# Nanobody variants against a sigma factor region 4 domain

The target is an RNA polymerase sigma factor 70 region 4 type 2 domain-containing protein from Spirochaetota.

Target sequence: MDRYSIKEIAEILKIHPKAAKSRLHRAGILPVSYVGQAALYSPDAIEAIRVVRGRGRPKQNKKQSQGC

Starting nanobody, numbered sequentially: EVQLVESGGGVVQPGGSLRLSCAASGSVSNILLMAWYRQAPGKQRELVALILANGRTSSADSVKGRFTISRVNAKDTVYLQMNSLRPEDTALYYCYMIQYVGGENPSYWGQGTLVTVSS

Predicted starting complex, target first:
């Protein structure tokens, strides 16, 4: 499977690389390899981070409080 | 709202071929990525192949050289050509899409189409 840098994931999702990095950290997603110092991620990371998630649960459909 | 409908699954002998189709309908615009995932019984869902808005493709090492993802740019349809099928390819295959709408990345999943590879 091709692997993607944080910059590439950010480009795919149209988000800032800093946001992509933060989302990967919050989701607990680790790199699968490195090229030099650049961390590379499985493409599965794209679905995992396409939405913003806090360390707690994001809002759910009906059960989570609707504070956001 | 987008709906994804898969078709083309079935039962096939090892070494055979199938072509899966996924048609997107509804408010389809600004597609960032389309992909095929699969889930075998008792296993986690795994990415099989993806195609980006710019036409770049990627596929899992387990299917490289055997499976090809493609998309018709004038249609909101993605295909998965599966050749040289093996019993371990038996799974429910899901179509997946990410859009860009209003600064957000909504995603959509199809209901799945079953592929069984059995001697």
């Amino acid at each position: 499977m091709d692997r993607y840098s944080i910059k590439e994931i950010a480009e795919i999702l149209k988000i800032h690389p800093k946001a992509a990095k933060s989302r990967l950290h919050r989701a607990g997603i680790l790199p699968v390899s490195y090229v030099g110092q650049a961390a590379l991620y499985s493409p599965d990371a794209i679905e995992a981070i396409r939405v913003v998630r806090g360390r707690g649960r994001p809002k759910q459909n009906k059960k989570q409080s609707q504070g956001c | 709202e987008v709906q994804l409908v898969e078709s083309g699954g079935g039962v096939v002998q090892p070494g055979g071929s199938l072509r899966l189709s996924c048609a997107a309908s509804g408010s389809v615009s600004n597609i960032l990525l389309m992909a095929w995932y699969r889930q075998a019984p008792g296993k986690q869902r795994e990415l099989v192949a993806l195609i980006l808005a710019n036409g770049r493709t990627s596929s899992a090492d387990s299917v490289k050289g055997r499976f090809t993802i493609s998309r018709v740019n004038a249609k909101d349809t993605v295909y998965l050509q599966m050749n040289s099928l093996r019993p371990e390819d038996t799974a429910l295959y899901y179509c997946y899409m990410i859009q860009y709408v209003g600064g957000e990345n909504p995603s959509y999943w199809g209901q799945g189409t079953l592929v069984t590879v059995s001697s």

All structures and binding effects here are predictions from computer-modelled interfaces, not measurements.

## The CDR3 loop

Problem: Claim: the N105->Q variant is predicted to bind better than the starting nanobody, our first reference. Agree or disagree?

Solution: Agree, and it becomes the reference. Like asparagine, glutamine packs on target L13 and hydrogen-bonds to its backbone, while the binder's backbone bonds to target R50. The longer side chain also packs against R50, which may explain the gain.

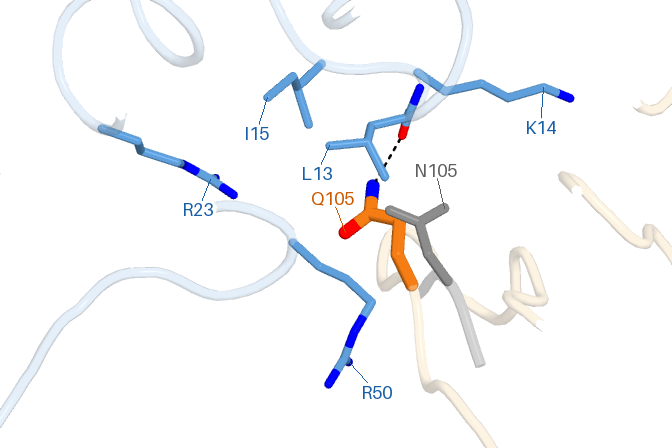
N105->Q near target L13, K14 and R50, with the old side chain gray, the new one orange and target residues blue. Each close-up shows one of several predicted models, with close polar atoms joined by dashes; the text follows the consensus of the predictions, so the two can differ.

Problem: I'm deciding whether to order P106->E. Is it predicted to bind better or worse than the reference?

Solution: Much worse. Proline only grazes target R50, yet with glutamate the binder has no reliable placement. Proline's rigid ring may shape the loop, a job that a charge complementary to arginine cannot do.

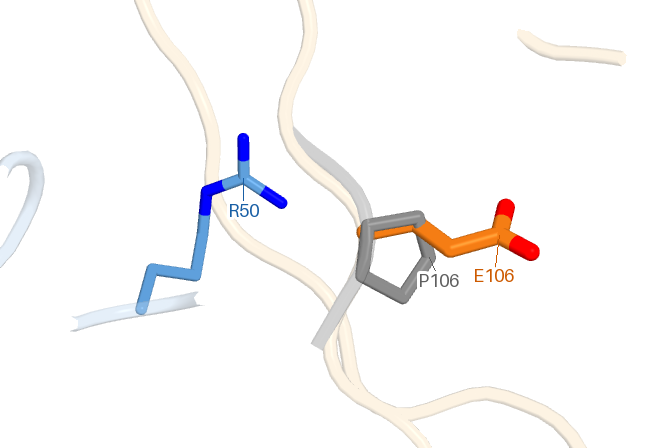
P106->E overlaid on the reference pose, beside target R50.

Problem: What is the expected affinity change for S107->T?

Solution: A decrease. Serine hydrogen-bonds to target R50 and packs against it, whereas the threonine variant cannot be docked with confidence. Threonine keeps the hydroxyl, so its extra methyl group may crowd this spot.

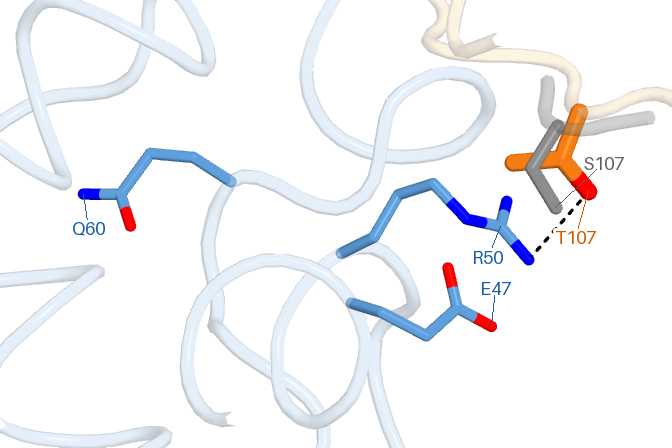
S107->T near target E47, R50 and Q60.

## CDR2 and the end of CDR3

Problem: Should I prioritize L50->S with L52->Q, both in CDR2?

Solution: No; predicted binding falls. The binder's leucines pack on target P43 and I12, respectively. The variant sits differently, with serine just brushing target L30 and glutamine making no lasting contact. Losing hydrophobic surface is a plausible cause, though neither replacement is isolated.

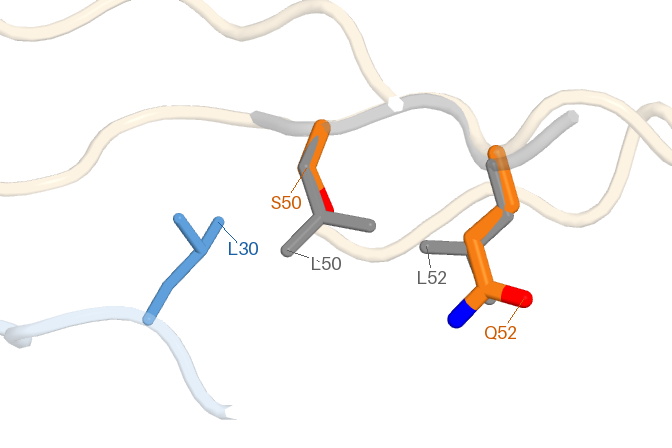
L50->S and L52->Q near target L30, with the old binder overlaid on the new pose.

Problem: Claim: S107->R improves on the reference. Agree or disagree?

Solution: Disagree; modelled binding is far worse. Serine's hydrogen bond to target R50 gives way to an uncertain binding mode. A bulky, positive side chain probably fits poorly beside another arginine.

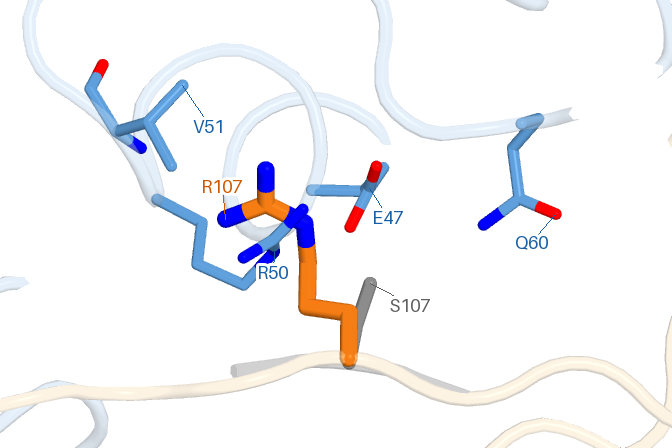
S107->R overlaid on the reference pose, near target E47, R50 and V51.

Problem: Before I order Q105->L, does it bind better or worse in the model?

Solution: Predicted binding drops sharply, and no dependable pose emerges. Leucine could offer packing, but cannot make the side-chain hydrogen bond to the target L13 backbone. Both asparagine and glutamine make that bond, suggesting that the amide matters.

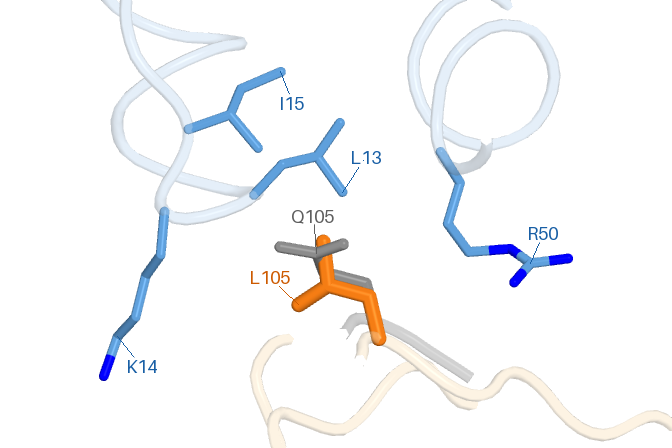
Q105->L overlaid on the reference pose, near target L13, K14 and R50.

Problem: How is affinity expected to change with S58->N in CDR2?

Solution: It shows a large predicted increase, making this variant the reference. Serine packs on target D2 and hydrogen-bonds to its backbone. Asparagine keeps both contacts, adds packing on target M1 and hydrogen-bonds to target Y4. Its longer amide, both donor and acceptor, seems well matched to the target's N-terminus.

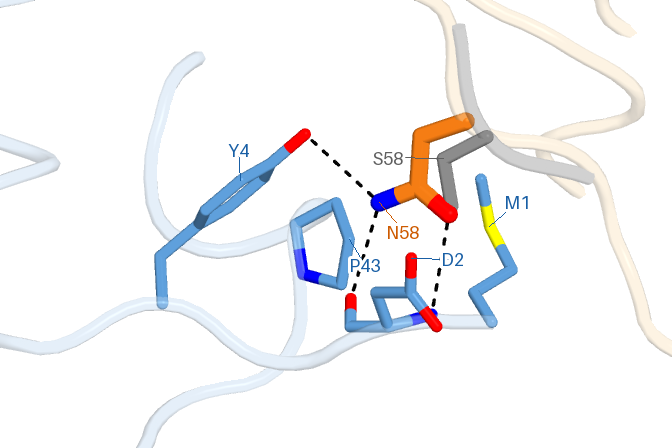
S58->N among target M1, D2, Y4 and P43.

## CDR1 and CDR3

Problem: Does M34->F in CDR1, combined with Q105->L, deserve priority?

Solution: No; computed binding falls steeply, with no trustworthy placement. Binder M34 has no stable target contact to lose, while Q105 gives up its bond to the target L13 backbone. Q105->L is very damaging alone, so phenylalanine's own effect remains unknown.

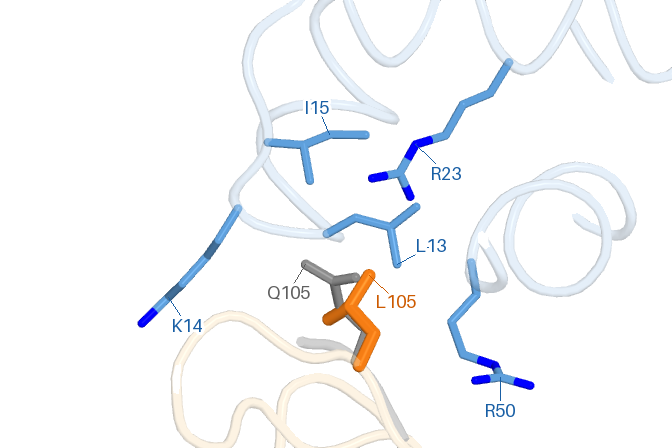
Q105->L overlaid on the reference pose, near target L13, K14 and R50.

Problem: Claim: Y96->W in CDR3 makes a better binder than the reference. Agree or disagree?

Solution: Disagree; predicted binding is about equal, so tyrosine stays. Tyrosine packs on target E47 and hydrogen-bonds to it. Tryptophan loses the bond but packs on both I46 and E47 of the target, apparently an even trade.

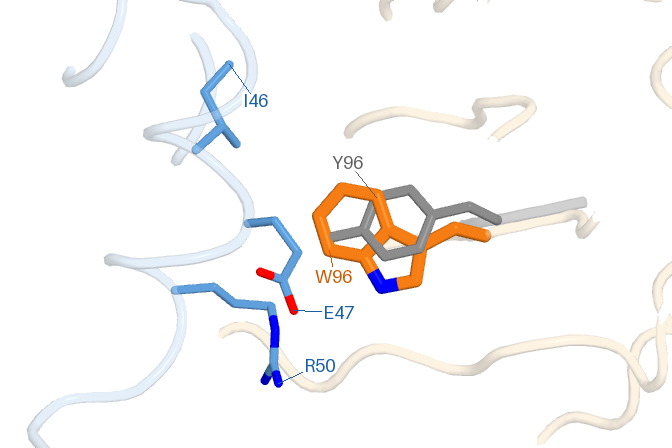
Y96->W beside target I46, E47 and R50.

Problem: I might order Y100->I, in CDR3. Should I expect better or worse binding?

Solution: Worse, according to the prediction. Both side chains pack on target K14, so the contacts alone do not explain it. A flat aromatic ring may suit lysine's long side chain better than branched isoleucine does.

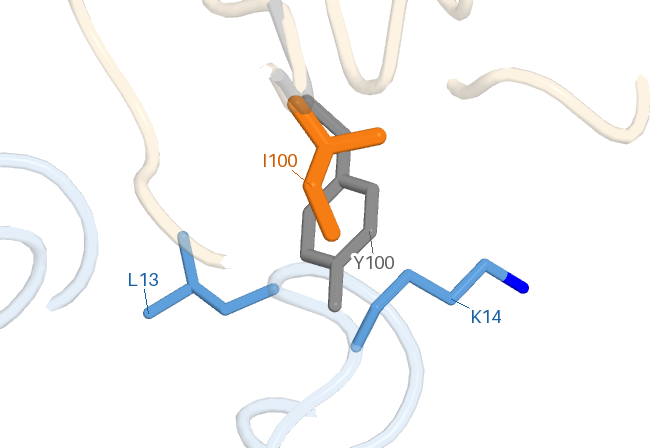
Y100->I near target L13 and K14, with the old binder overlaid on the new pose.

## Across the binding loops

Problem: What affinity change is expected from L52->E?

Solution: A large decrease. Leucine rests against target I12, and the glutamate variant finds no convincing pose. Putting a charge against this hydrophobic side chain is probably costly.

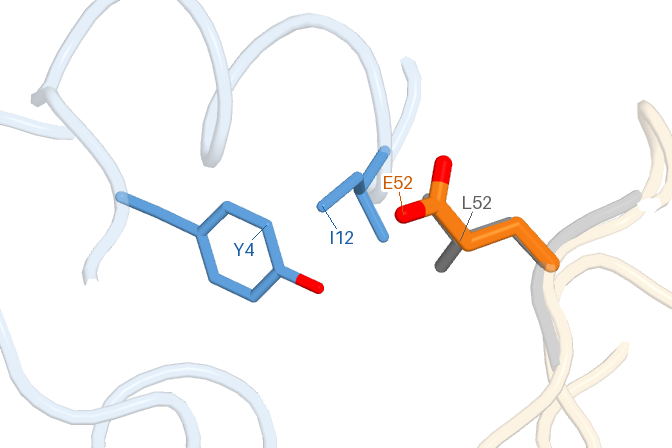
L52->E overlaid on the reference pose, near target Y4 and I12.

Problem: Should P106->Y be high on my list to make?

Solution: No; predicted binding falls a long way. Proline's light touch on target R50 is again exchanged for an unresolved placement. Two very different replacements both do harm, supporting the idea that proline holds CDR3 in shape.

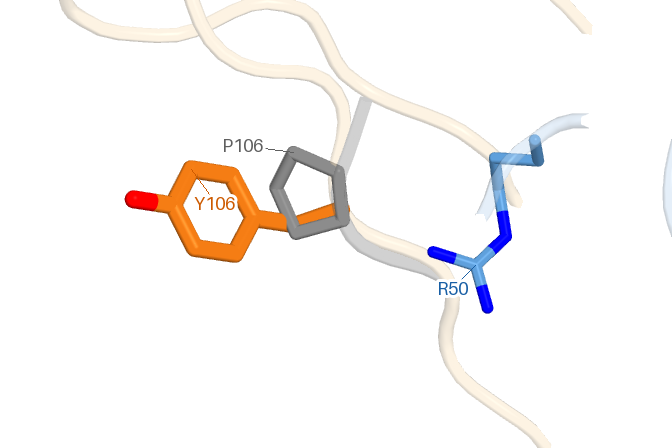
P106->Y overlaid on the reference pose, beside target R50.

Problem: Claim: L50->V outperforms the reference. Agree or disagree?

Solution: Disagree; it is predicted to bind far worse, and its pose is uncertain. In the current reference, binder L50 only skims target M1, Y4 and P43, which hardly explains such a loss. Leucine's length and shape may support the surrounding binder surface.

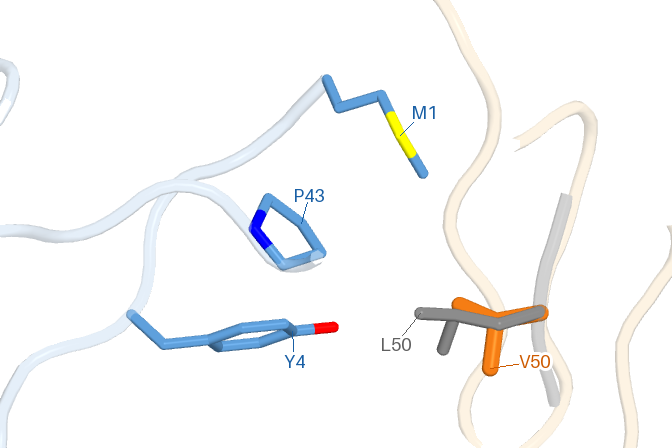
L50->V overlaid on the reference pose, near target M1, Y4 and P43.

Problem: If I order L50->K with S107->D, is binding likely to be better or worse?

Solution: Much worse in the model, and the binder shifts position. Lysine leaves leucine's faint contacts to bond with the target G28 backbone and pack on target L30. Aspartate loses serine's bond to target R50 and merely grazes target H25. Either new charge could be responsible.

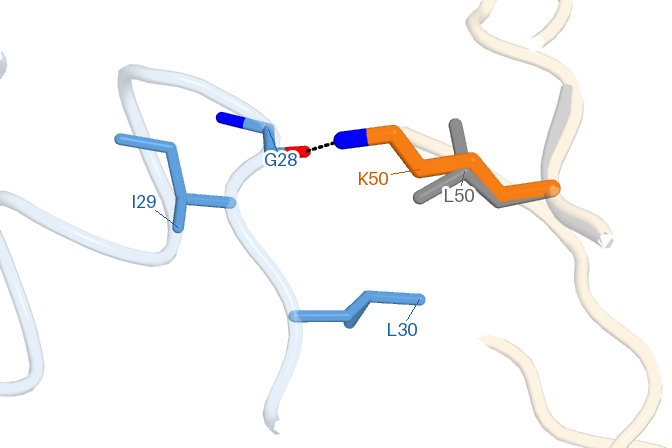
L50->K near target G28, I29 and L30, with the old binder overlaid on the new pose.

Problem: What is the expected effect on affinity of Y100->K with Q105->L?

Solution: A steep decrease, with no credible docking. The binder gives up tyrosine's packing on target K14 and glutamine's bond to the target L13 backbone. Lysine might repel K14, but Q105->L could account for the loss by itself.

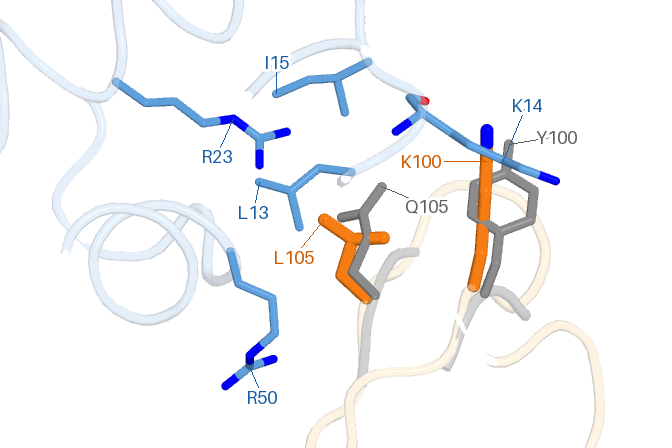
Y100->K and Q105->L overlaid on the reference pose, near target L13, K14 and R50.

Problem: Should I prioritize L32->T in CDR1 together with L52->I?

Solution: No; computed binding falls sharply. Binder L32 packs on target L13 and K14; threonine keeps K14, loses L13 and hydrogen-bonds to the target I12 backbone. Isoleucine packs on I12 just as leucine does. Binder L33 also gains packing on I12, and binder R56 forms a salt bridge with target E8. These contacts do not readily explain the drop, though losing L13 packing may contribute.

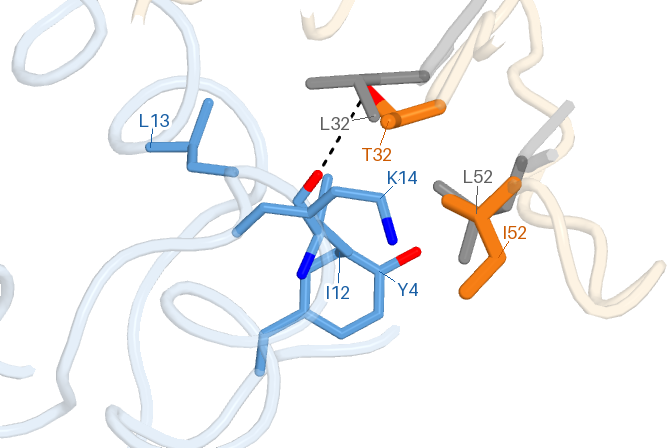
L32->T and L52->I near target I12, L13 and K14.

Problem: Claim: S59->I in CDR2 with S107->G gives a better binder than the reference. Agree or disagree?

Solution: Agree; predicted binding improves, and this becomes the reference. Binder position 59 only brushes target M1, before and after. Glycine loses serine's hydrogen bond and most of its contact with target R50, but binder Y96 now bonds to R50, and binder A60 packs on M1. Removing the side chain may give R50 room to reach Y96, although neither replacement can be credited alone.

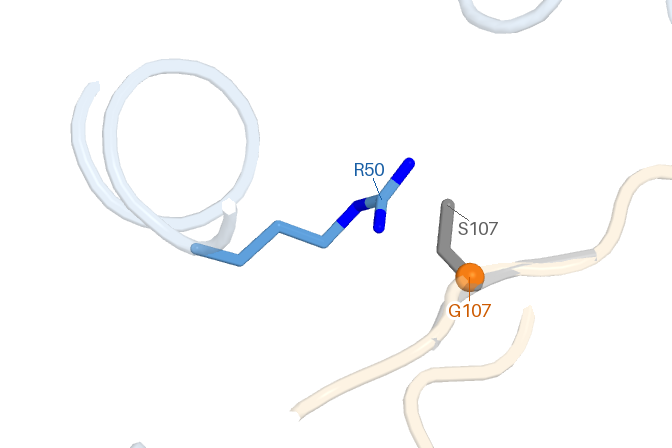
S107->G beside target R50, with the old binder overlaid on the new pose.

## The whole interface

The best design carries N105->Q, S58->N, S59->I and S107->G. Its interface is modelled with confidence, and it is predicted to bind far better than the starting nanobody.

Final sequence: EVQLVESGGGVVQPGGSLRLSCAASGSVSNILLMAWYRQAPGKQRELVALILANGRTNIADSVKGRFTISRVNAKDTVYLQMNSLRPEDTALYYCYMIQYVGGEQPGYWGQGTLVTVSS

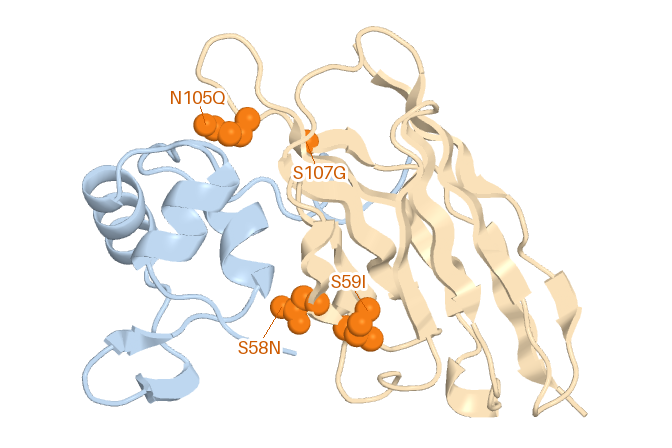
The final complex, with the target pale blue, the binder pale orange and side chains that differ from the start as orange spheres.

At the target's N-terminus, the predictions favor an amide at binder position 58, reaching M1, D2 and Y4. Binder framework residues L47, A60 and D61 add contacts with M1.

Along target I12, L13 and K14, they favor leucines at binder positions 32 and 52, tyrosine at 100, and glutamine at 105 to bond with the L13 backbone. Around target I46, E47 and R50, binder L33 and I98 supply hydrophobic packing, and position 96 accepts either tyrosine or tryptophan.

The predictions also favor keeping binder L50 and P106 despite their sparse contacts, and keeping position 107 small, as serine or as glycine alongside I59. They argue against leucine at 105, a negative charge at 52 and anything larger than serine at 107.